# Nanobody variants against a Yersinia enterocolitica transposase domain

The starting design is a 124-residue nanobody (VHH) modelled against helices and a loop of the Transposase IS111A/IS1328/IS1533 N-terminal domain-containing protein from Yersinia enterocolitica. All structures and outcomes here come from computational prediction, with nothing measured in a laboratory.

Target sequence: MKVSTLGIDLAKNVFQLHGVGCNGQTVLKKKLTRDKFLPFLMQLEPCLIGMEACASSHHFARVLRQYGHEVKLIPPQYVKPYVKR

Starting design: EVQLVESGGGVVQPGGSLRLSCAASGFTIRGRVLYWYRQAAGIERELIASIGSEGYLLYADSVKGRFTISRDNSENTMYLQMNSLRAEDTGLYYCVKHNTRREGRRSGINYLHWGQGTLVTVSS

Backbone model:
């Protein structure tokens, strides 16, 4: 099952990933440390990524776009429901 | 037809150097996402280096400072310069191409295209 949309919640040292397929079903739930985060996403099939807007997320967005992902930076209050779903 | 042909593997002493080459055909490497993976016996394949579409470089901690990924667009070839080699660097080294979103959608297949690998043995 392919990830269609991936929500990412950036905590201090942990990245929480929640991926849904084209029908809205959860197909990926993963918790990754910083050093595993980028290698994982660099190997993931390009998808739509939603991530909270902050200083560190702009850096990640620039890198992830080089690897084909479509990245949207959104206000933190909208990201949390994404991850919980 | 996309092909990736690795070469340059061989037997080398600890502390030695090797340069691996990945000759690409069927596509132009300029602006493409490319990877080096390695696999030691009994272990899962490990991403050790990548170069992004705009030149972002990533290295695994185990090789950082010793290995350098690069590409030569005129030769349509990617390289991995490996210095200060250690016994734990022994393994099969793969050149890997990331497919674009457009390419992946058309094929409906894996977003990675793998070469056959070249063997590196670091032994005294």
């Amino acid at each position: 099952m392919k990830v269609s949309t991936l929500g990412i919640d950036l905590a201090k040292n942990v990245f929480q990933l929640h991926g849904v397929g084209c029908n809205g079903q959860t197909v990926l739930k993963k918790k990754l440390t910083r050093d595993k985060f980028l290698p994982f996403l660099m190997q993931l099939e390009p998808c739509l990524i939603g991530m909270e807007a902050c200083a560190s997320s702009h850096h990640f967005a620039r890198v992830l776009r080089q690897y084909g992902h479509e990245v949207k930076l959104i206000p933190p209050q909208y990201v949390k429901p994404y991850v919980k779903r | 037809e996309v092909q990736l042909v690795e070469s340059g593997g061989g037997v080398v002493q600890p502390g030695g150097s090797l340069r691996l080459s990945c000759a690409a055909s069927g596509f132009t490497i300029r602006g493409r996402v490319l990877y080096w993976y390695r696999q030691a016996a009994g272990i899962e394949r490990e991403l050790i280096a990548s170069i992004g579409s705009e030149g972002y470089l990533l290295y695994a901690d185990s090789v950082k400072g010793r290995f350098t990924i690069s590409r030569d667009n005129s030769e349509n070839t990617m390289y991995l310069q490996m210095n200060s080699l250690r016994a734990e660097d022994t393994g099969l080294y793969y050149c890997v191409k990331h497919n674009t979103r457009r390419e992946g959608r058309r094929s409906g297949i894996n977003y990675l295209h793998w070469g056959q690998g070249t063997l590196v043995t670091v032994s005294s």

Residues are numbered sequentially along each chain, not by an antibody scheme. In the binder's CDR2, S53, E54 and Y56 hydrogen bond to target Q66, S50 bonds to target Y67, and L58 rests on target L38, P39 and M42. CDR1 residues V33 and Y35 also meet target Y67, while framework residues Y37 and L47 meet target Q43. In CDR3, H98, R101 and Y111 gather around target P46, and R101 forms a salt bridge with target E70.

Each candidate adds one mutation to the parent sequence, the best design so far, and is compared with it.

## G108W

G108W, in CDR3, is computed to be unfavorable. The glycine only grazes target K2, and with tryptophan the binder cannot be placed reliably. The loop may need glycine's flexibility or lack room for an indole ring.

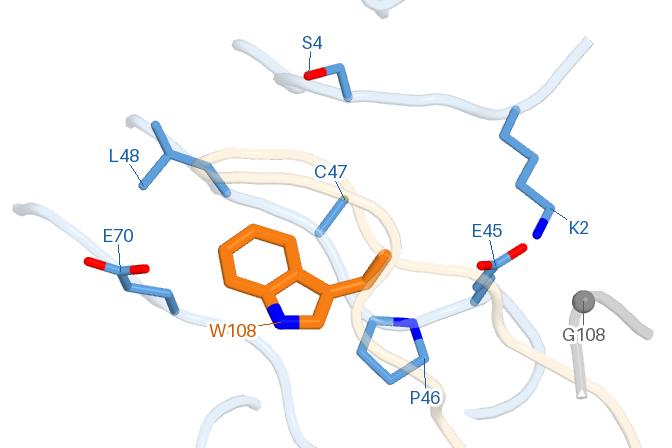
G108W is overlaid on the parent's pose near target K2, E45, P46 and E70, with the old residue gray, the new one orange and target residues blue. Here and below, any dashes link polar atoms that lie close in one sampled model; only those that persist from model to model count as bonds in the text.

## E54T

The predicted effect of E54T, in CDR2, is negative. Binder E54 lies against target Q66 and hydrogen bonds to it through its own backbone. The candidate has no dependable pose, but threonine's branched side chain may disturb that backbone geometry.

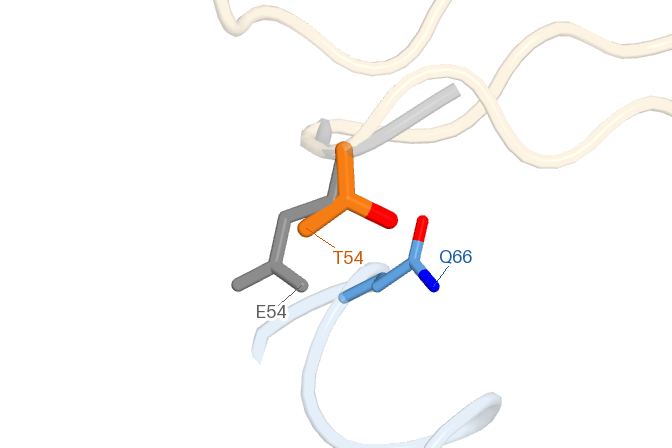
E54T is overlaid on the parent's pose beside target Q66.

## Y35W

Y35W, in CDR1, is expected to hurt. The tyrosine contacts target M42 and Y67 and hydrogen bonds to the M42 backbone. Tryptophan leaves the binding mode unresolved, possibly because its larger ring crowds this site.

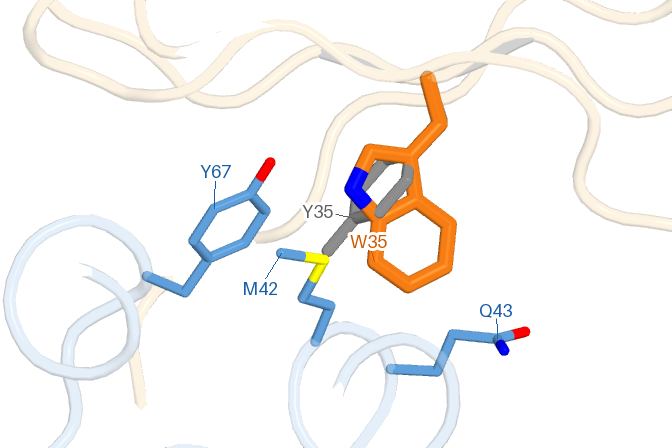
Y35W is overlaid on the parent's pose with target M42, Q43 and Y67.

## Y56L

Y56L, in CDR2, gives a predicted loss. The tyrosine covers target M42 and V63 while its backbone bonds to target Q66. No reliable complex emerges with leucine, which suggests that hydrophobicity alone cannot replace the ring's reach and flat shape.

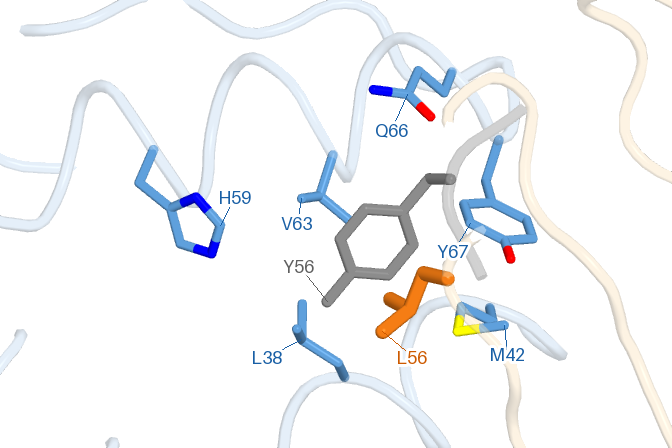
Y56L is shown among target residues including M42, V63 and Q66.

## G52A

With G52A, in CDR2, the nanobody is predicted to bind more weakly. The glycine makes only glancing contact with target Q66 and Y67, and the alanine candidate's placement is uncertain. Even a methyl group may alter how this loop sits.

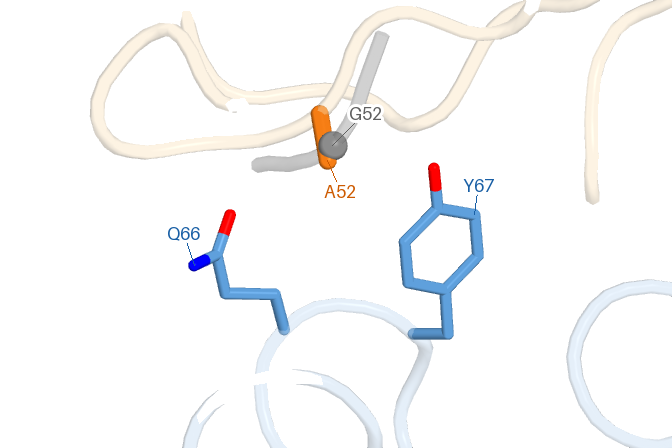
G52A is overlaid on the parent's pose next to target Q66 and Y67.

## Y111V

Y111V, in CDR3, is computed to be unfavorable. The tyrosine lies on target E45 and P46, and aromatic rings often pair well with proline. Valine yields no trustworthy pose and is probably too short to cover this target loop.

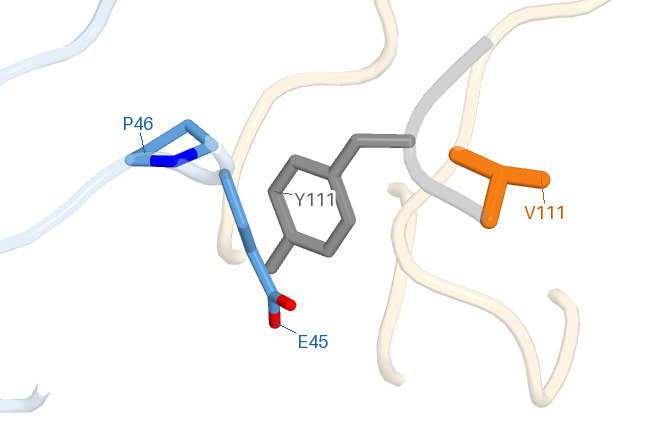
Y111V is shown with target E45 and P46.

## G104R

G104R, in CDR3, gives a predicted gain and enters the parent sequence. Neither glycine nor arginine holds a consistent target contact here, so the contacts do not explain the result. Reduced loop flexibility or the added positive charge could contribute.

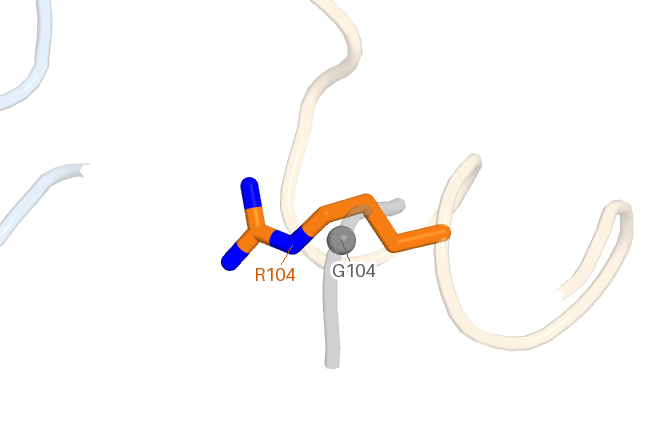
G104R is shown with no target residue near enough to draw.

## Y56W

Y56W produces a large predicted loss. The tyrosine still sits on target M42 and V63, whereas the tryptophan candidate cannot be positioned with confidence. Taken with Y56L, this suggests a site that fits tyrosine better than either a smaller or a larger hydrophobic group.

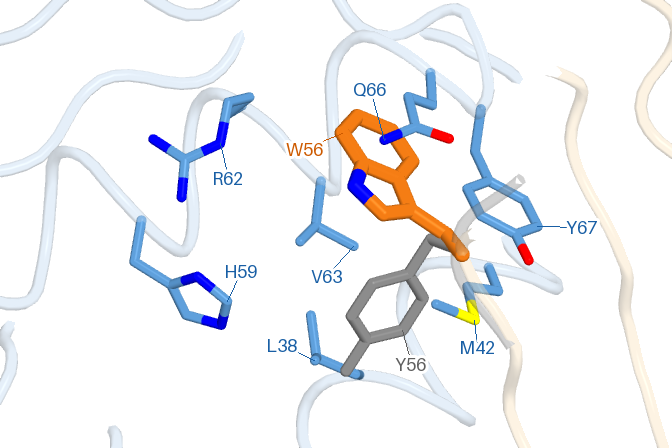
Y56W is overlaid on the parent's pose near target M42, V63 and Q66.

## Y111R

The predicted effect of Y111R is strongly negative. In the parent sequence, the tyrosine spans target L44, E45 and P46 and hydrogen bonds to the backbone of target Q43. Arginine could in principle pair with E45, but no reliable pose results, so charge appears a poor substitute for the ring.

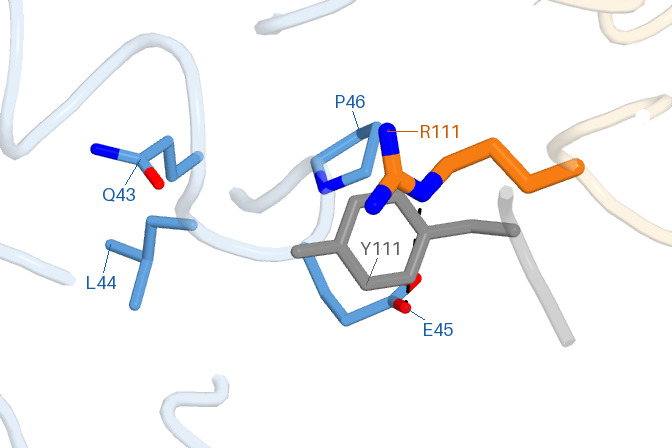
Y111R is shown beside target Q43, L44, E45 and P46.

## E54D

E54D is expected to hurt considerably. Aspartate keeps the charge but is one methylene shorter than the glutamate that lies against target Q66, and the complex becomes uncertain. Together with E54T, this points to side-chain length or backbone preference mattering more than charge alone.

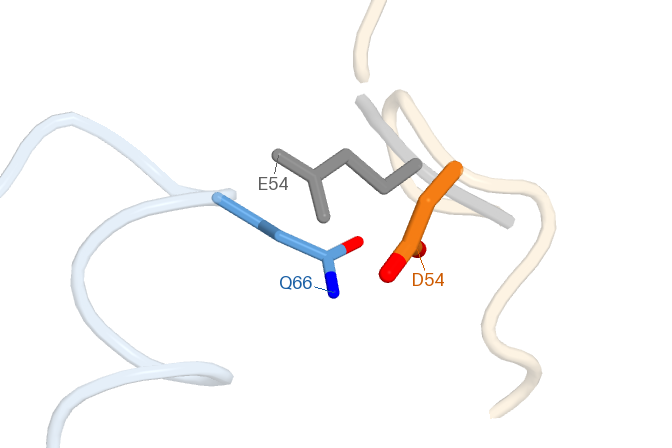
E54D is overlaid on the parent's pose beside target Q66.

## Y35N

Y35N is computed to be favorable and joins G104R in the parent sequence. Asparagine gives up the hydrogen bond to the target M42 backbone and only brushes target Y67. Binder H98 now rests against Y67, losing its bond to that residue's backbone and its contact with target P46. Given the predicted loss with tryptophan, a smaller residue here may let its neighbors settle around Y67.

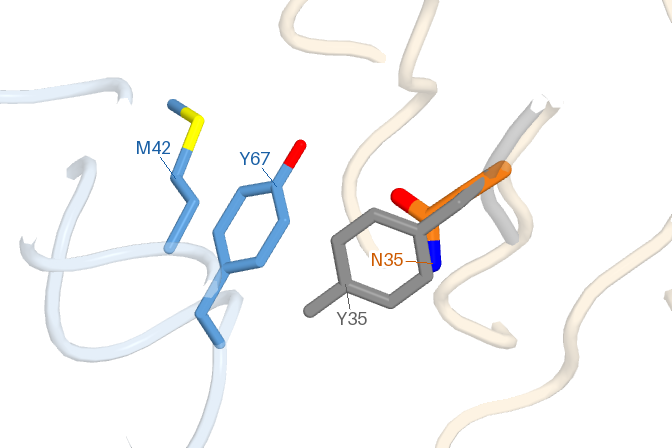
Y35N is shown with target M42 and Y67.

## G52T

G52T brings a predicted loss. The glycine's backbone bond to target Y67 gives way to a threonine that bonds to target Q66 and contacts both residues, and binder L47 reaches target M42. However, binder S53 loses its hydrogen bonds and packing with Q66. As with alanine, a side chain here seems to disturb the loop's fit.

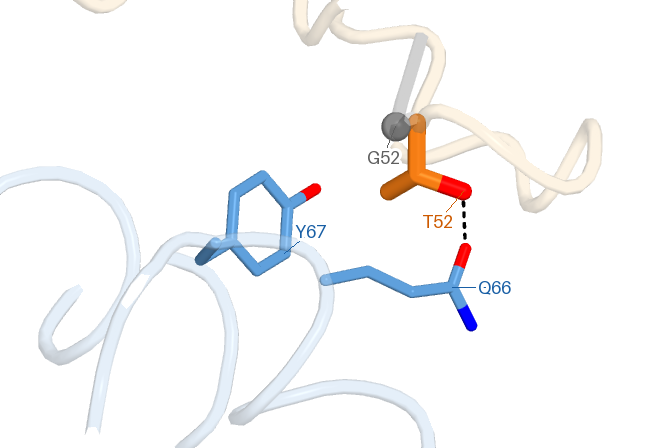
G52T is shown with target Q66 and Y67.

## S53A

The S53A candidate is predicted to bind more weakly. Alanine keeps this CDR2 position's packing and its own backbone bond to target Q66. It lacks the hydroxyl that bonds to the Q66 backbone, which is the likely cost.

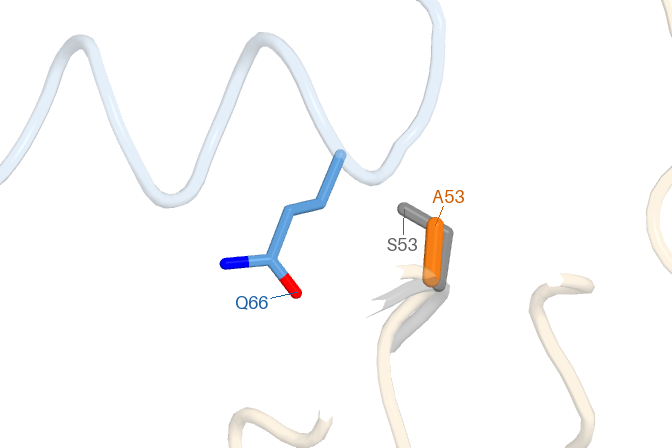
S53A is shown beside target Q66.

## Y111R on G104R+Y35N

With Y35N now in the parent sequence, Y111R is computed to be unfavorable. Arginine keeps the bond to the target Q43 backbone and contacts Q43 and E45, but leaves target L44 and P46 uncovered. Binder H98 also loses target Y67. These changes support the inference that the ring's coverage of the loop matters more than the hydrogen bond.

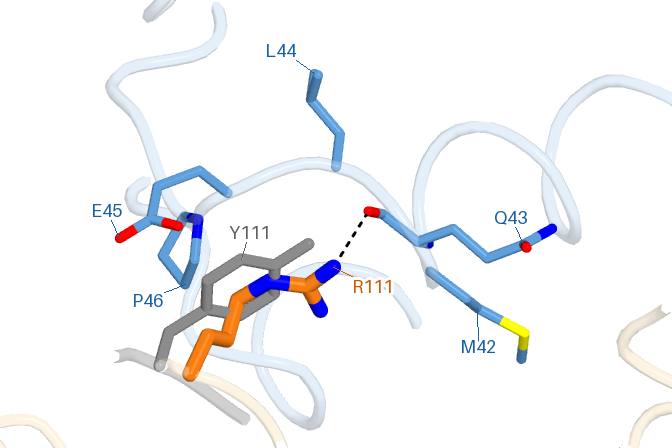
Y111R is shown along target residues M42 to P46.

## S53N

S53N has a negative predicted effect. Asparagine still touches target Q66 and bonds to its backbone, but the bond from the binder's own backbone disappears. Considered alongside S53A, this suggests that the position suits a side chain both small and polar.

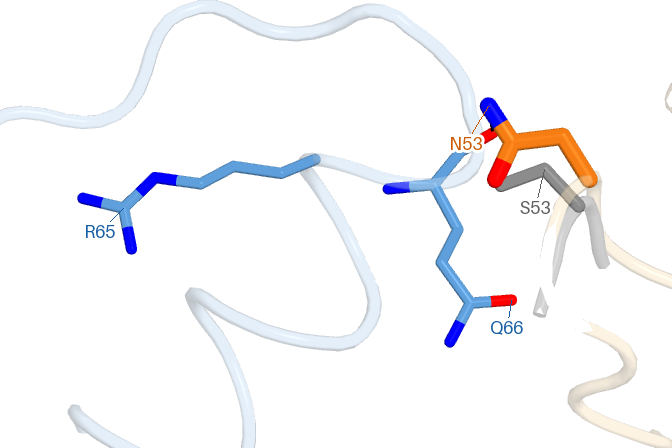
S53N is shown with target R65 and Q66.

## L58F

With L58F, in CDR2, the nanobody is predicted to bind more tightly, and the mutation is kept. Phenylalanine stays on target P39 and M42 but no longer contacts target L38. Binder Y37 regains a hydrogen bond to target Q43, while binder Y111 loses its bond to the Q43 backbone. An aromatic face may suit proline and methionine better, although the shifts elsewhere could also contribute.

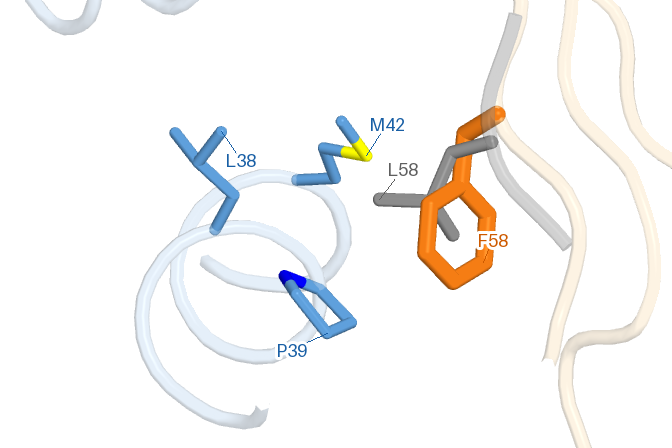
L58F is shown with target L38, P39 and M42.

## Y35N+L58F+G104R

The best design overall is Y35N+L58F+G104R, a large predicted gain over the start, with an interface modelled at moderate confidence.

Final sequence: EVQLVESGGGVVQPGGSLRLSCAASGFTIRGRVLNWYRQAAGIERELIASIGSEGYLFYADSVKGRFTISRDNSENTMYLQMNSLRAEDTGLYYCVKHNTRRERRRSGINYLHWGQGTLVTVSS

In this complex, binder R104 forms a salt bridge with target E45, a contact not seen when that mutation first enters. The starting salt bridge between binder R101 and target E70 is absent.

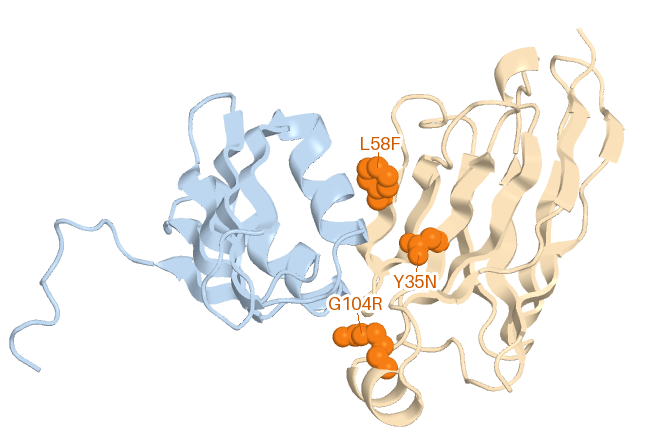
The final complex shows the target in pale blue, the binder in pale orange and the side chains that differ from the start as orange spheres.

## What the target wants from a binder

The predictions favor a CDR2 that fits closely around target Q66 and Y67, with hydrogen bonds from binder S50 and S53 and from the backbone of positions 54 to 56. Among the residues compared, they prefer glycine at 52, serine at 53 and glutamate at 54. Aromatic rings suit the nonpolar surfaces: binder Y56 on target V63, binder F58 on target P39 and M42, and binder Y111 across target L44 to P46.

Binder V33 and H98 flank target Y67, with the smaller asparagine preferred at nearby position 35, and binder Y37 and L47 hold target Q43. Arginine is favored over glycine at binder position 104, possibly because it can reach target E45.

The predictions argue against tryptophan at binder positions 35, 56 and 108, adding a side chain at 52, shortening E54, and replacing the ring at 56 or 111. They also caution against judging a mutation by its own contacts, since G52T adds contacts with a predicted loss and Y35N sheds them with a predicted gain.